How do you grip a surface that offers so little to hold? Our target was a NUDIX hydrolase from Streptomyces, and the site was mostly strands and loops, rich in alanine and glycine, with larger hydrophobic and charged side chains scattered among them. Nobody measured binding here: every structure and outcome came from a computational prediction.

Here is the target: MPPTPLIYGLAHITDTDGRLLMFKSGAGKWRLPGGPALREETARNAMAYYTRRDLHIRIEPRFVLGMELIHESRSTAHLFACTPLHADDIARIKLPGARSDIAAFAFVDYPGIAEGVSPHEHRLVTEAARALRGARAT

And here is the starting minibinder, 67 residues long: MEKIKMYFLNDPEKVFTLEVKEEKGDTYIADQILKGKVIFQVIIRKEYFEEIKKGGIETDDYRYVYE

Co-folded model of the target and the binder:
């Protein structure tokens, strides 16, 4: 019996310069904040839960920027646009406890770390950048 | 002060340096440097940084090393 596909809620959070918040795992890969929606939880609520758990600040999801299939597990990832963080918000971010898989975070100029990001998250981020550039143009 | 290098295994000329500038609780605040320029700031767990010093960390794509 194949495993049940999961839905992931991921957060697109920037600073006011548009640099993207990324976590670095203990294995050294970069990833977006967020995690799997469990049982009947929505992707939006999962995103909000993980960002509050992992950043200790409240992140307001605004709308879906993109969606990608994760072929290996037949799962779906939803990327939510979030309100940019100001310096005071960023100063309040705390990494979760030492047992967390999150070893570091940074607000990055994304192309500089793209080789360290999973293919499906890379597609999400690049499609989000296109969508955001189009929105600014209008 | 203390520095870690990250090497991309498929592009060895692309080397990042992570240079610790200060401490904040259980983290270091470090500059990530490429080609002599600071490109962004990283907040990194002290325990993780110390694990790199002990023996490095390597994935399929890159390797962190203490120098």
């Amino acid at each position: 019996m194949p495993p049940t596909p999961l839905i992931y809620g991921l957060a697109h959070i920037t600073d006011t310069d548009g640099r993207l918040l990324m976590f670095k795992s203990g294995a050294g890969k970069w990833r977006l904040p967020g995690g799997p929606a469990l049982r009947e939880e929505t992707a939006r609520n999962a995103m909000a839960y993980y960002t509050r758990r992992d950043l200790h600040i409240r992140i307001e999801p605004r709308f879906v920027l993109g969606m990608e299939l994760i072929h290996e597990s037949r799962s779906t990832a939803h990327l939510f646009a979030c309100t940019p963080l100001h310096a005071d918000d960023i100063a309040r971010i705390k990494l979760p406890g030492a047992r967390s898989d999150i070893a570091a975070f940074a607000f990055v100029d994304y192309p500089g770390i793209a080789e360290g990001v999973s293919p499906h998250e890379h597609r999400l981020v690049t499609e989000a950048a296109r969508a955001l550039r189009g929105a600014r143009a209008t | 002060m203390e520095k870690i290098k990250m090497y991309f295994l498929n592009d060895p000329e692309k080397v990042f340096t992570l240079e610790v500038k200060e401490e904040k609780g259980d983290t270091y605040i470090a500059d990530q440097i490429l080609k002599g320029k600071v490109i962004f700031q990283v907040i990194i767990r002290k325990e993780y940084f110390e694990e790199i010093k002990k023996g490095g960390i390597e994935t399929d794509d890159y390797r962190y090393v203490y120098e």

Each mutant was built on the best design so far, which I'll call the template, and compared with it.

## Mutant 1: Y48Q, I57T, Y64Q

We began with polar replacements in the binder's helix (Y48Q), a loop (I57T) and strand 5 (Y64Q). The starting design could not be placed reliably on the target, so the old residues had no assignable partners. Swapping in these three left a weaker predicted binder. Its placement was also uncertain, so contacts offered no explanation.

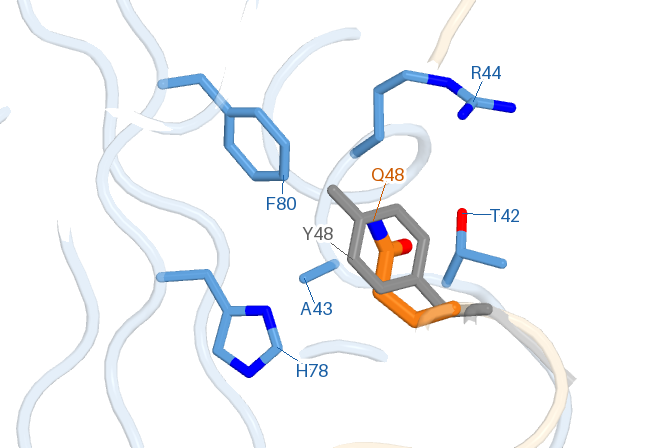
Y48Q near target T42, R44 and F80, with the old binder laid onto the new pose, the old side chain gray, the new one orange and target residues blue. Dashes in these pictures mark polar contacts in a single prediction; the discussion ignores those that don't recur across predictions.

## Mutant 2: I39L, R45K

Next came two conservative mutations in strand 4, I39L and R45K, again with no known contacts beforehand. The pair appeared to improve predicted binding, and this mutant became the template.

Now we had a pose to read. L39 found no consistent partner, but K45 lay against target L95 and A103, hydrogen-bonded to the backbone of P96, G97 and I102, and paired its own backbone with A103. Lysine's compact ammonium group probably suited this cluster of carbonyls better than arginine's broad, flat tip, although neither mutation was tested alone.

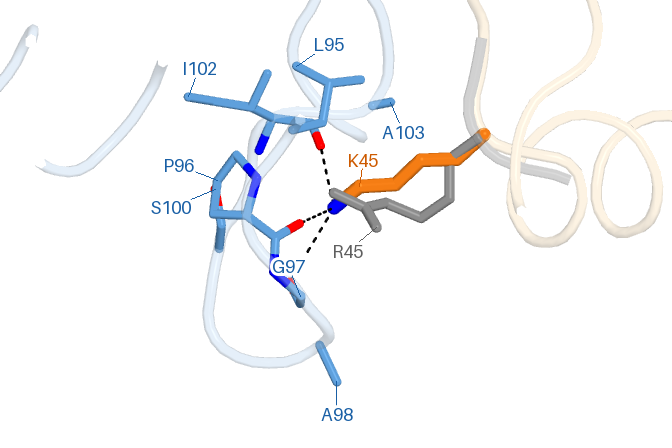
R45K beside target L95, P96, G97, I102 and A103.

## Mutant 3: F8A, F40P, I43T

F8A replaced a strand 1 ring resting on target E115. In strand 4, F40P replaced one lying against target A106, V108 and I113, while I43T changed the backbone partner of target F105. Together they made the binder far inferior to the template in the prediction, with no dependable pose. Proline disrupts strands, so it was a natural suspect among the three.

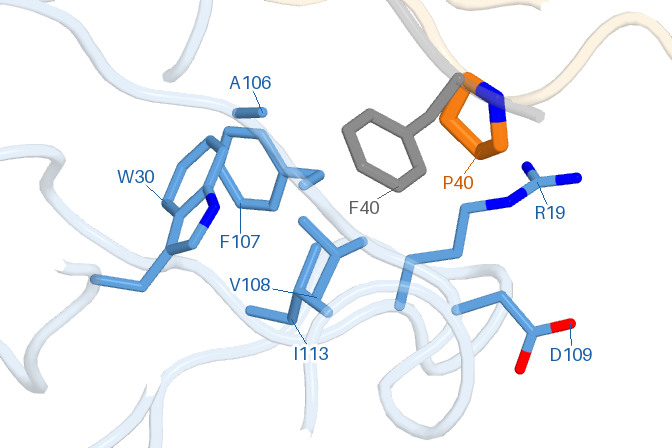
F40P laid onto the earlier pose, near target W30, A106, V108 and I113.

## Mutant 4: F8K, I43M

F8K and I43M revisited the binder's contacts with target E115 and F105. Predicted affinity went down. K8 formed a salt bridge with E115 and M43 kept its hold on F105, but binder Y62 let go of target G28 and K29. Perhaps that loss outweighed the gains.

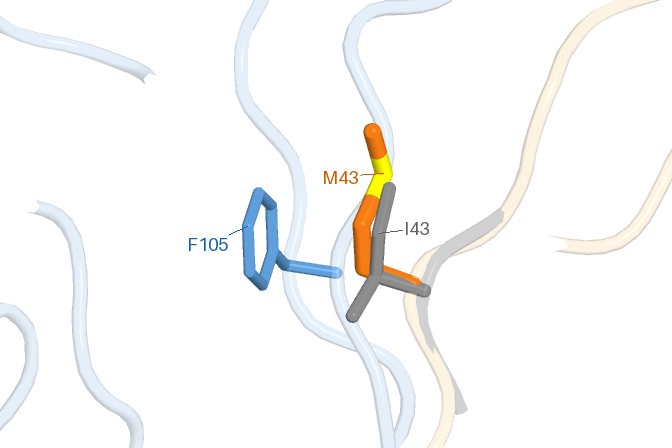
I43M beside target F105.

## Mutant 5: F40I

F40I put a branched aliphatic side chain where the ring had covered target A106, V108 and I113. This mutant was expected to bind far less tightly than the template, and it could no longer be placed with confidence. Hydrophobicity alone was apparently insufficient; the patch seemed to need phenylalanine's reach and flat face.

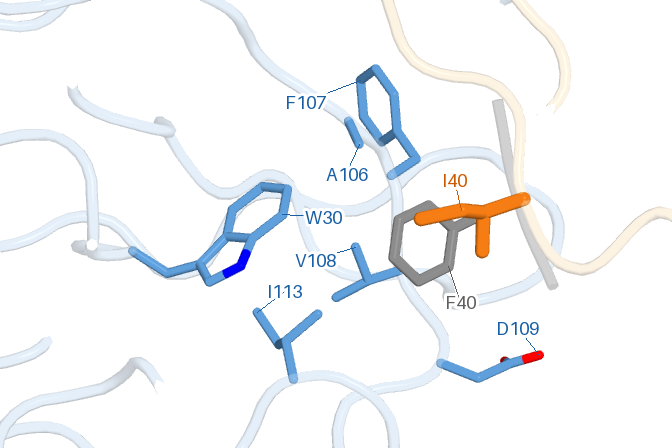
F40I near target W30, A106, V108 and I113.

## Mutant 6: K24R, K45E

K24R altered a lysine in binder strand 2 that grazed target A91, and K45E reversed the charge held by the backbone of target P96, G97 and I102. Swapping these in left a weaker predicted binder with an uncertain pose. A carboxylate cannot donate hydrogen bonds to carbonyls, which could explain it, though K24R may have contributed.

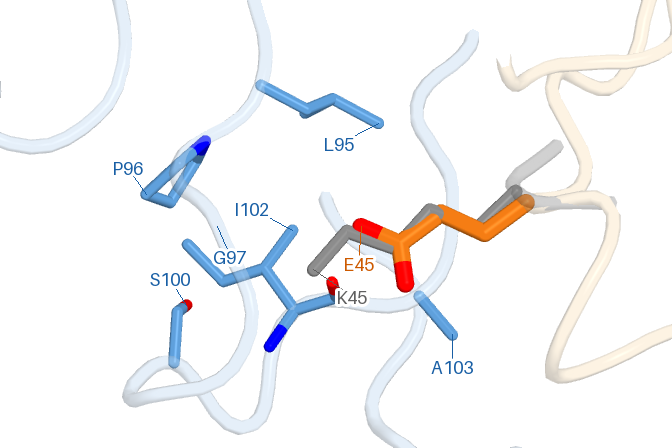
K45E laid onto the earlier pose, beside target P96, G97 and I102.

## Mutant 7: M6E

M6E changed a strand 1 methionine that had no regular contact with the target. It appeared to improve modelled binding and was carried forward. E6 formed a salt bridge with target K24, while binder Y48 and Y64 picked up target G26 and G28, respectively. The likely benefit was giving an idle position a complementary charge.

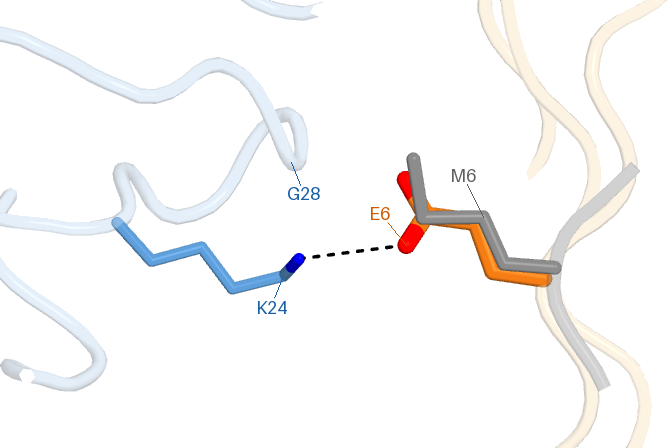
M6E near target K24 and G28.

## Mutant 8: I57V

I57V trimmed a loop residue that only brushed target G26. The prediction put this mutant on par with the template, which we kept. Valine brushed G26 too, suggesting that the extra carbon had done little.

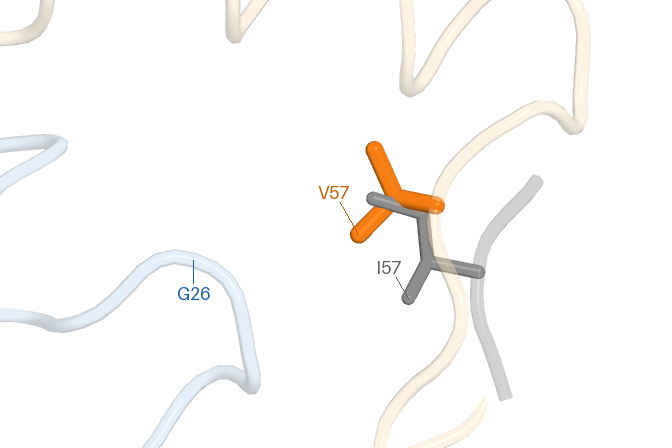
I57V beside target G26.

## Mutant 9: F40L, Q41K

F40L replaced the ring that by now touched target W30 as well as A106, V108 and I113. Q41K changed its neighbour, which skimmed target F105, A106 and F107. Predicted affinity fell sharply. Of the ring's partners, leucine retained only V108, a plausible cause, though confounded with Q41K.

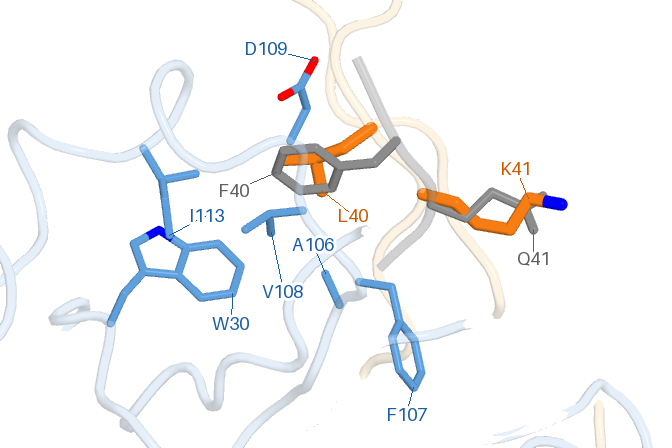
F40L and Q41K near target W30, A106, F107 and V108.

## Mutant 10: K24V, Q41Y

K24V removed the binder lysine that now hydrogen-bonded to the backbone of target A91, and Q41Y enlarged the residue skimming target F105 through F107. The mutant was expected to bind much less tightly than the template. No trustworthy pose remained to distinguish a lost bond from added bulk.

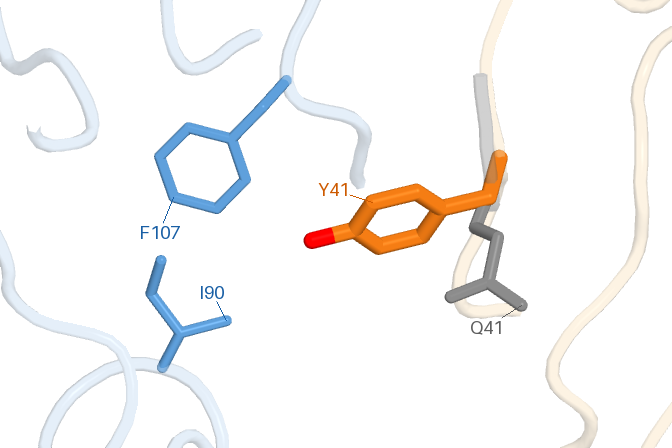
Q41Y near target I90 and F107.

## Mutant 11: F8A

F8A, alone this time, removed a ring now in only marginal contact with target E115. Swapping in alanine gave a stronger predicted binder and our next template.

A8 settled against E115, binder Y62 hydrogen-bonded to that glutamate, and binder D11 no longer held its negative charge nearby. Removing bulk may have allowed a better local fit. Notice that this same mutation had been hidden inside the poor result of mutant 3.

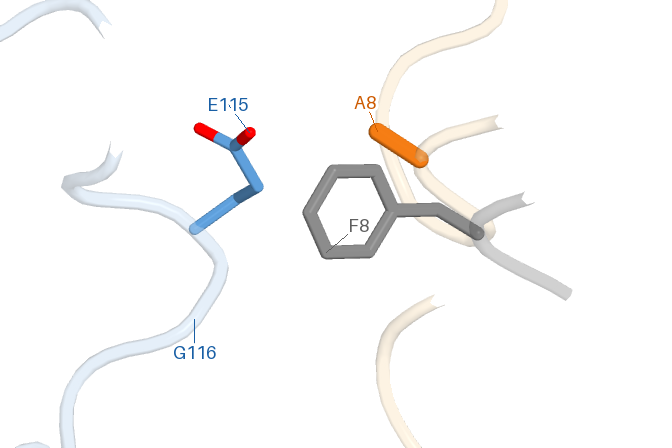
F8A beside target E115 and G116.

## Mutant 12: E6H, D61R

E6H and D61R replaced two binder acids, in strand 1 and a loop, that formed salt bridges with target K24 and K29, respectively. They appeared to impair predicted binding severely. H6 had no lasting partner, and R61, despite reaching the backbone of target E115, put positive charge beside K29. Either change could have spoiled the charge match.

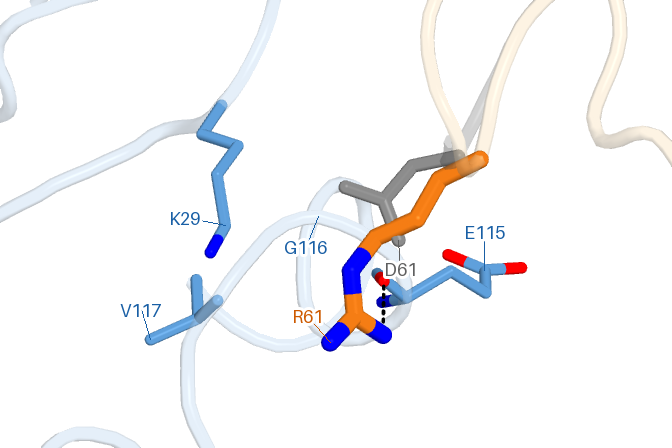
D61R near target K29, E115 and G116.

## Mutant 13: F40K, Y62F

F40K introduced charge where the ring met target W30, A106, V108 and I113. Y62F removed the hydroxyl from a strand 5 residue that touched target W30 and G116 and hydrogen-bonded to E115. The computed result was far inferior to the template, without a reliable pose. Burying a charge and losing that bond were both plausible costs.

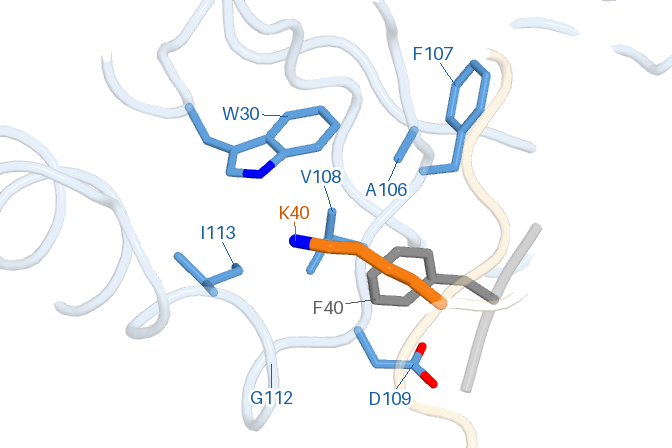
F40K near target W30, A106, V108 and I113.

## Mutant 14: F40L

F40L now came by itself, at the same hydrophobic patch. Predicted affinity dropped steeply. Leucine again reached target V108 but missed W30, A106 and I113. So this mutation could have accounted for mutant 9 without Q41K, probably because leucine covered too little of the patch.

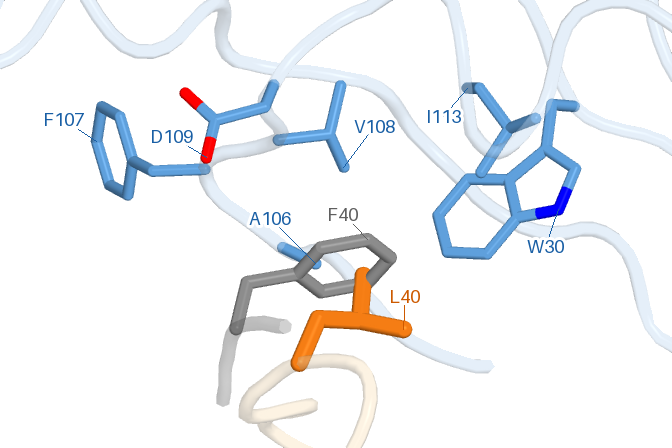
F40L near target W30, A106, V108 and I113.

## Mutant 15: L39F, Q41E, Y48P

L39F and Q41E changed strand 4 residues that lightly touched the target, the first at R19 and G112, the second at F105 through F107. Y48P replaced a helix residue resting on target G26 and A103. This mutant was expected to bind far less tightly than the template. F39 leaned on G112, but P48 lost G26 and may have distorted the helix; the effects could not be separated.

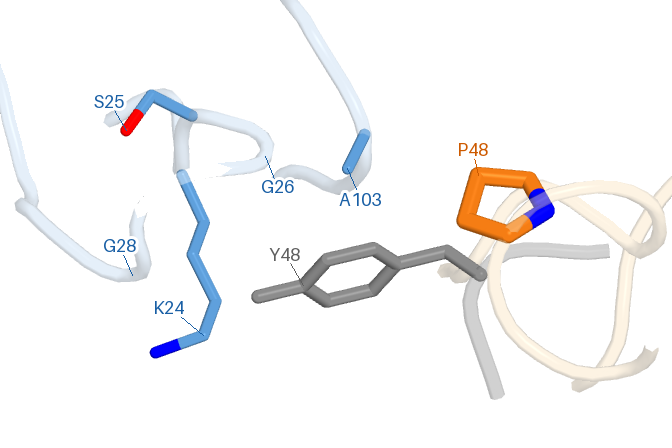
Y48P near target K24, G26 and A103.

## Mutant 16: F16R, Y48W, I57V

F16R replaced a strand 2 ring that grazed target G112 and E115, Y48W enlarged the ring on target G26 and A103, and I57V shortened the loop residue near G26. Swapping in all three gave a stronger predicted binder, which became the template.

R16 formed a salt bridge with target E115 and a hydrogen bond to the backbone of G112. W48 spread across target K24, G26 and A103 and hydrogen-bonded to the backbone of G26. V57 made no stable contact and had been neutral earlier, so the gain probably came from one or both of the others.

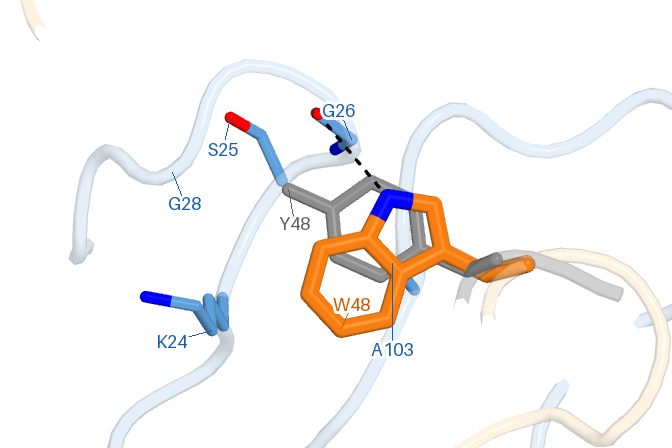
Y48W near target K24, G26 and A103.

## Mutant 17: K45W

K45W replaced the lysine tucked against target L95 and bonded to the backbone of P96, G97 and I102. It appeared to impair modelled binding greatly. Tryptophan kept the backbone pairing with target A103 but lost those other hydrogen bonds, supporting the idea that this loop favored an ammonium group.

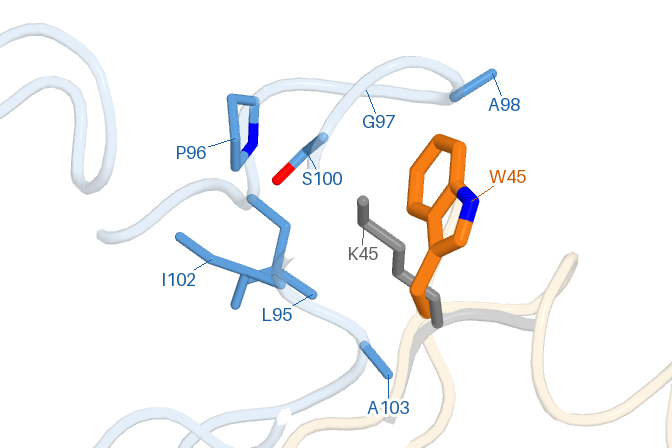
K45W beside target L95, P96, G97, I102 and A103.

## Mutant 18: K24F

K24F removed the binder lysine bonded to the backbone of target A91. In predicted binding, that made the mutant inferior to the template. Phenylalanine found no consistent partner and other contacts held, so the hydrogen bond had probably been useful.

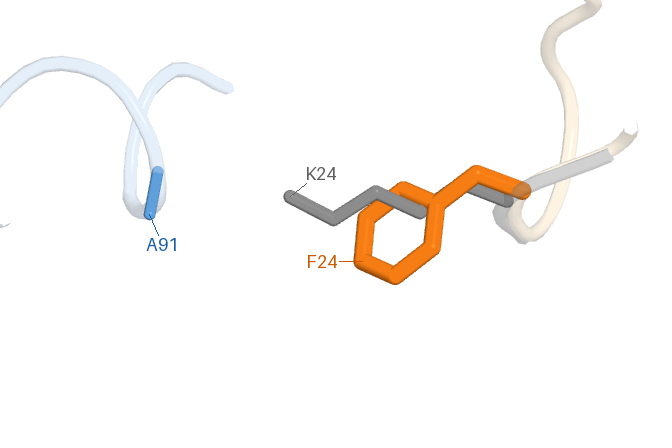
Binder K24F near target A91.

## Mutant 19: E6D, K24L

E6D shortened the acid paired with target K24, while K24L replaced the binder's own K24, the partner of target A91. Predicted affinity went down a long way. Neither new residue held a contact, and binder R16 lost its bond to target G112. Aspartate may have been too short to reach, though K24L could share the blame.

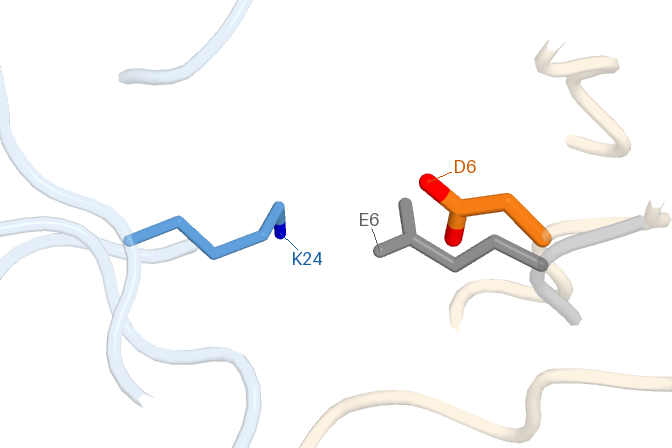
E6D near target K24.

## The overall best design

Mutant 16 ranked highest, far above the start in predicted binding and with a confidently modelled interface. It carried M6E, F8A, F16R, I39L, R45K, Y48W and I57V.

Here is its sequence: MEKIKEYALNDPEKVRTLEVKEEKGDTYIADQILKGKVLFQVIIKKEWFEEIKKGGVETDDYRYVYE

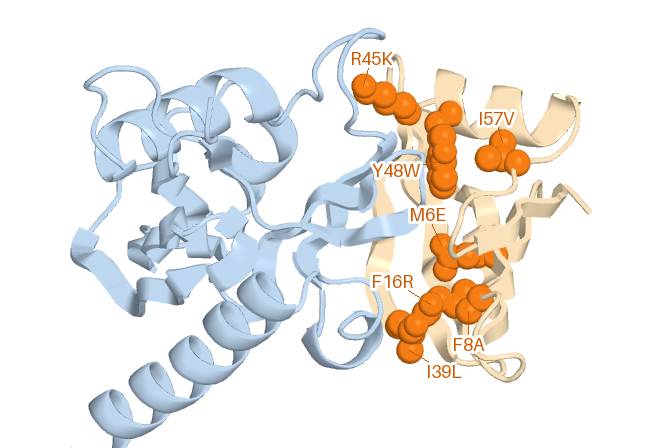
The whole final complex, with the target pale blue, the binder pale orange and side chains that differ from the start as orange spheres.

So what did this target want? The predictions favored an interface built on binder strand 4, with I43 and K45 pairing their backbones with target F105 and A103. They favored phenylalanine at 40, covering target W30, A106, V108 and I113, and lysine at 45, bonding to the loop's carbonyls.

Around that core, they favored complementary charges: binder E6 and D61 facing target K24 and K29, and binder K14 and R16 facing target E115. They also favored lysine at binder position 24, a small residue at 8 and, less certainly, a large aromatic at 48. They argued against aliphatic or charged replacements at 40, giving up either lysine at 24 or 45, and, on evidence from combined mutations, prolines in the contacting strand or helix and positive charge beside target K29.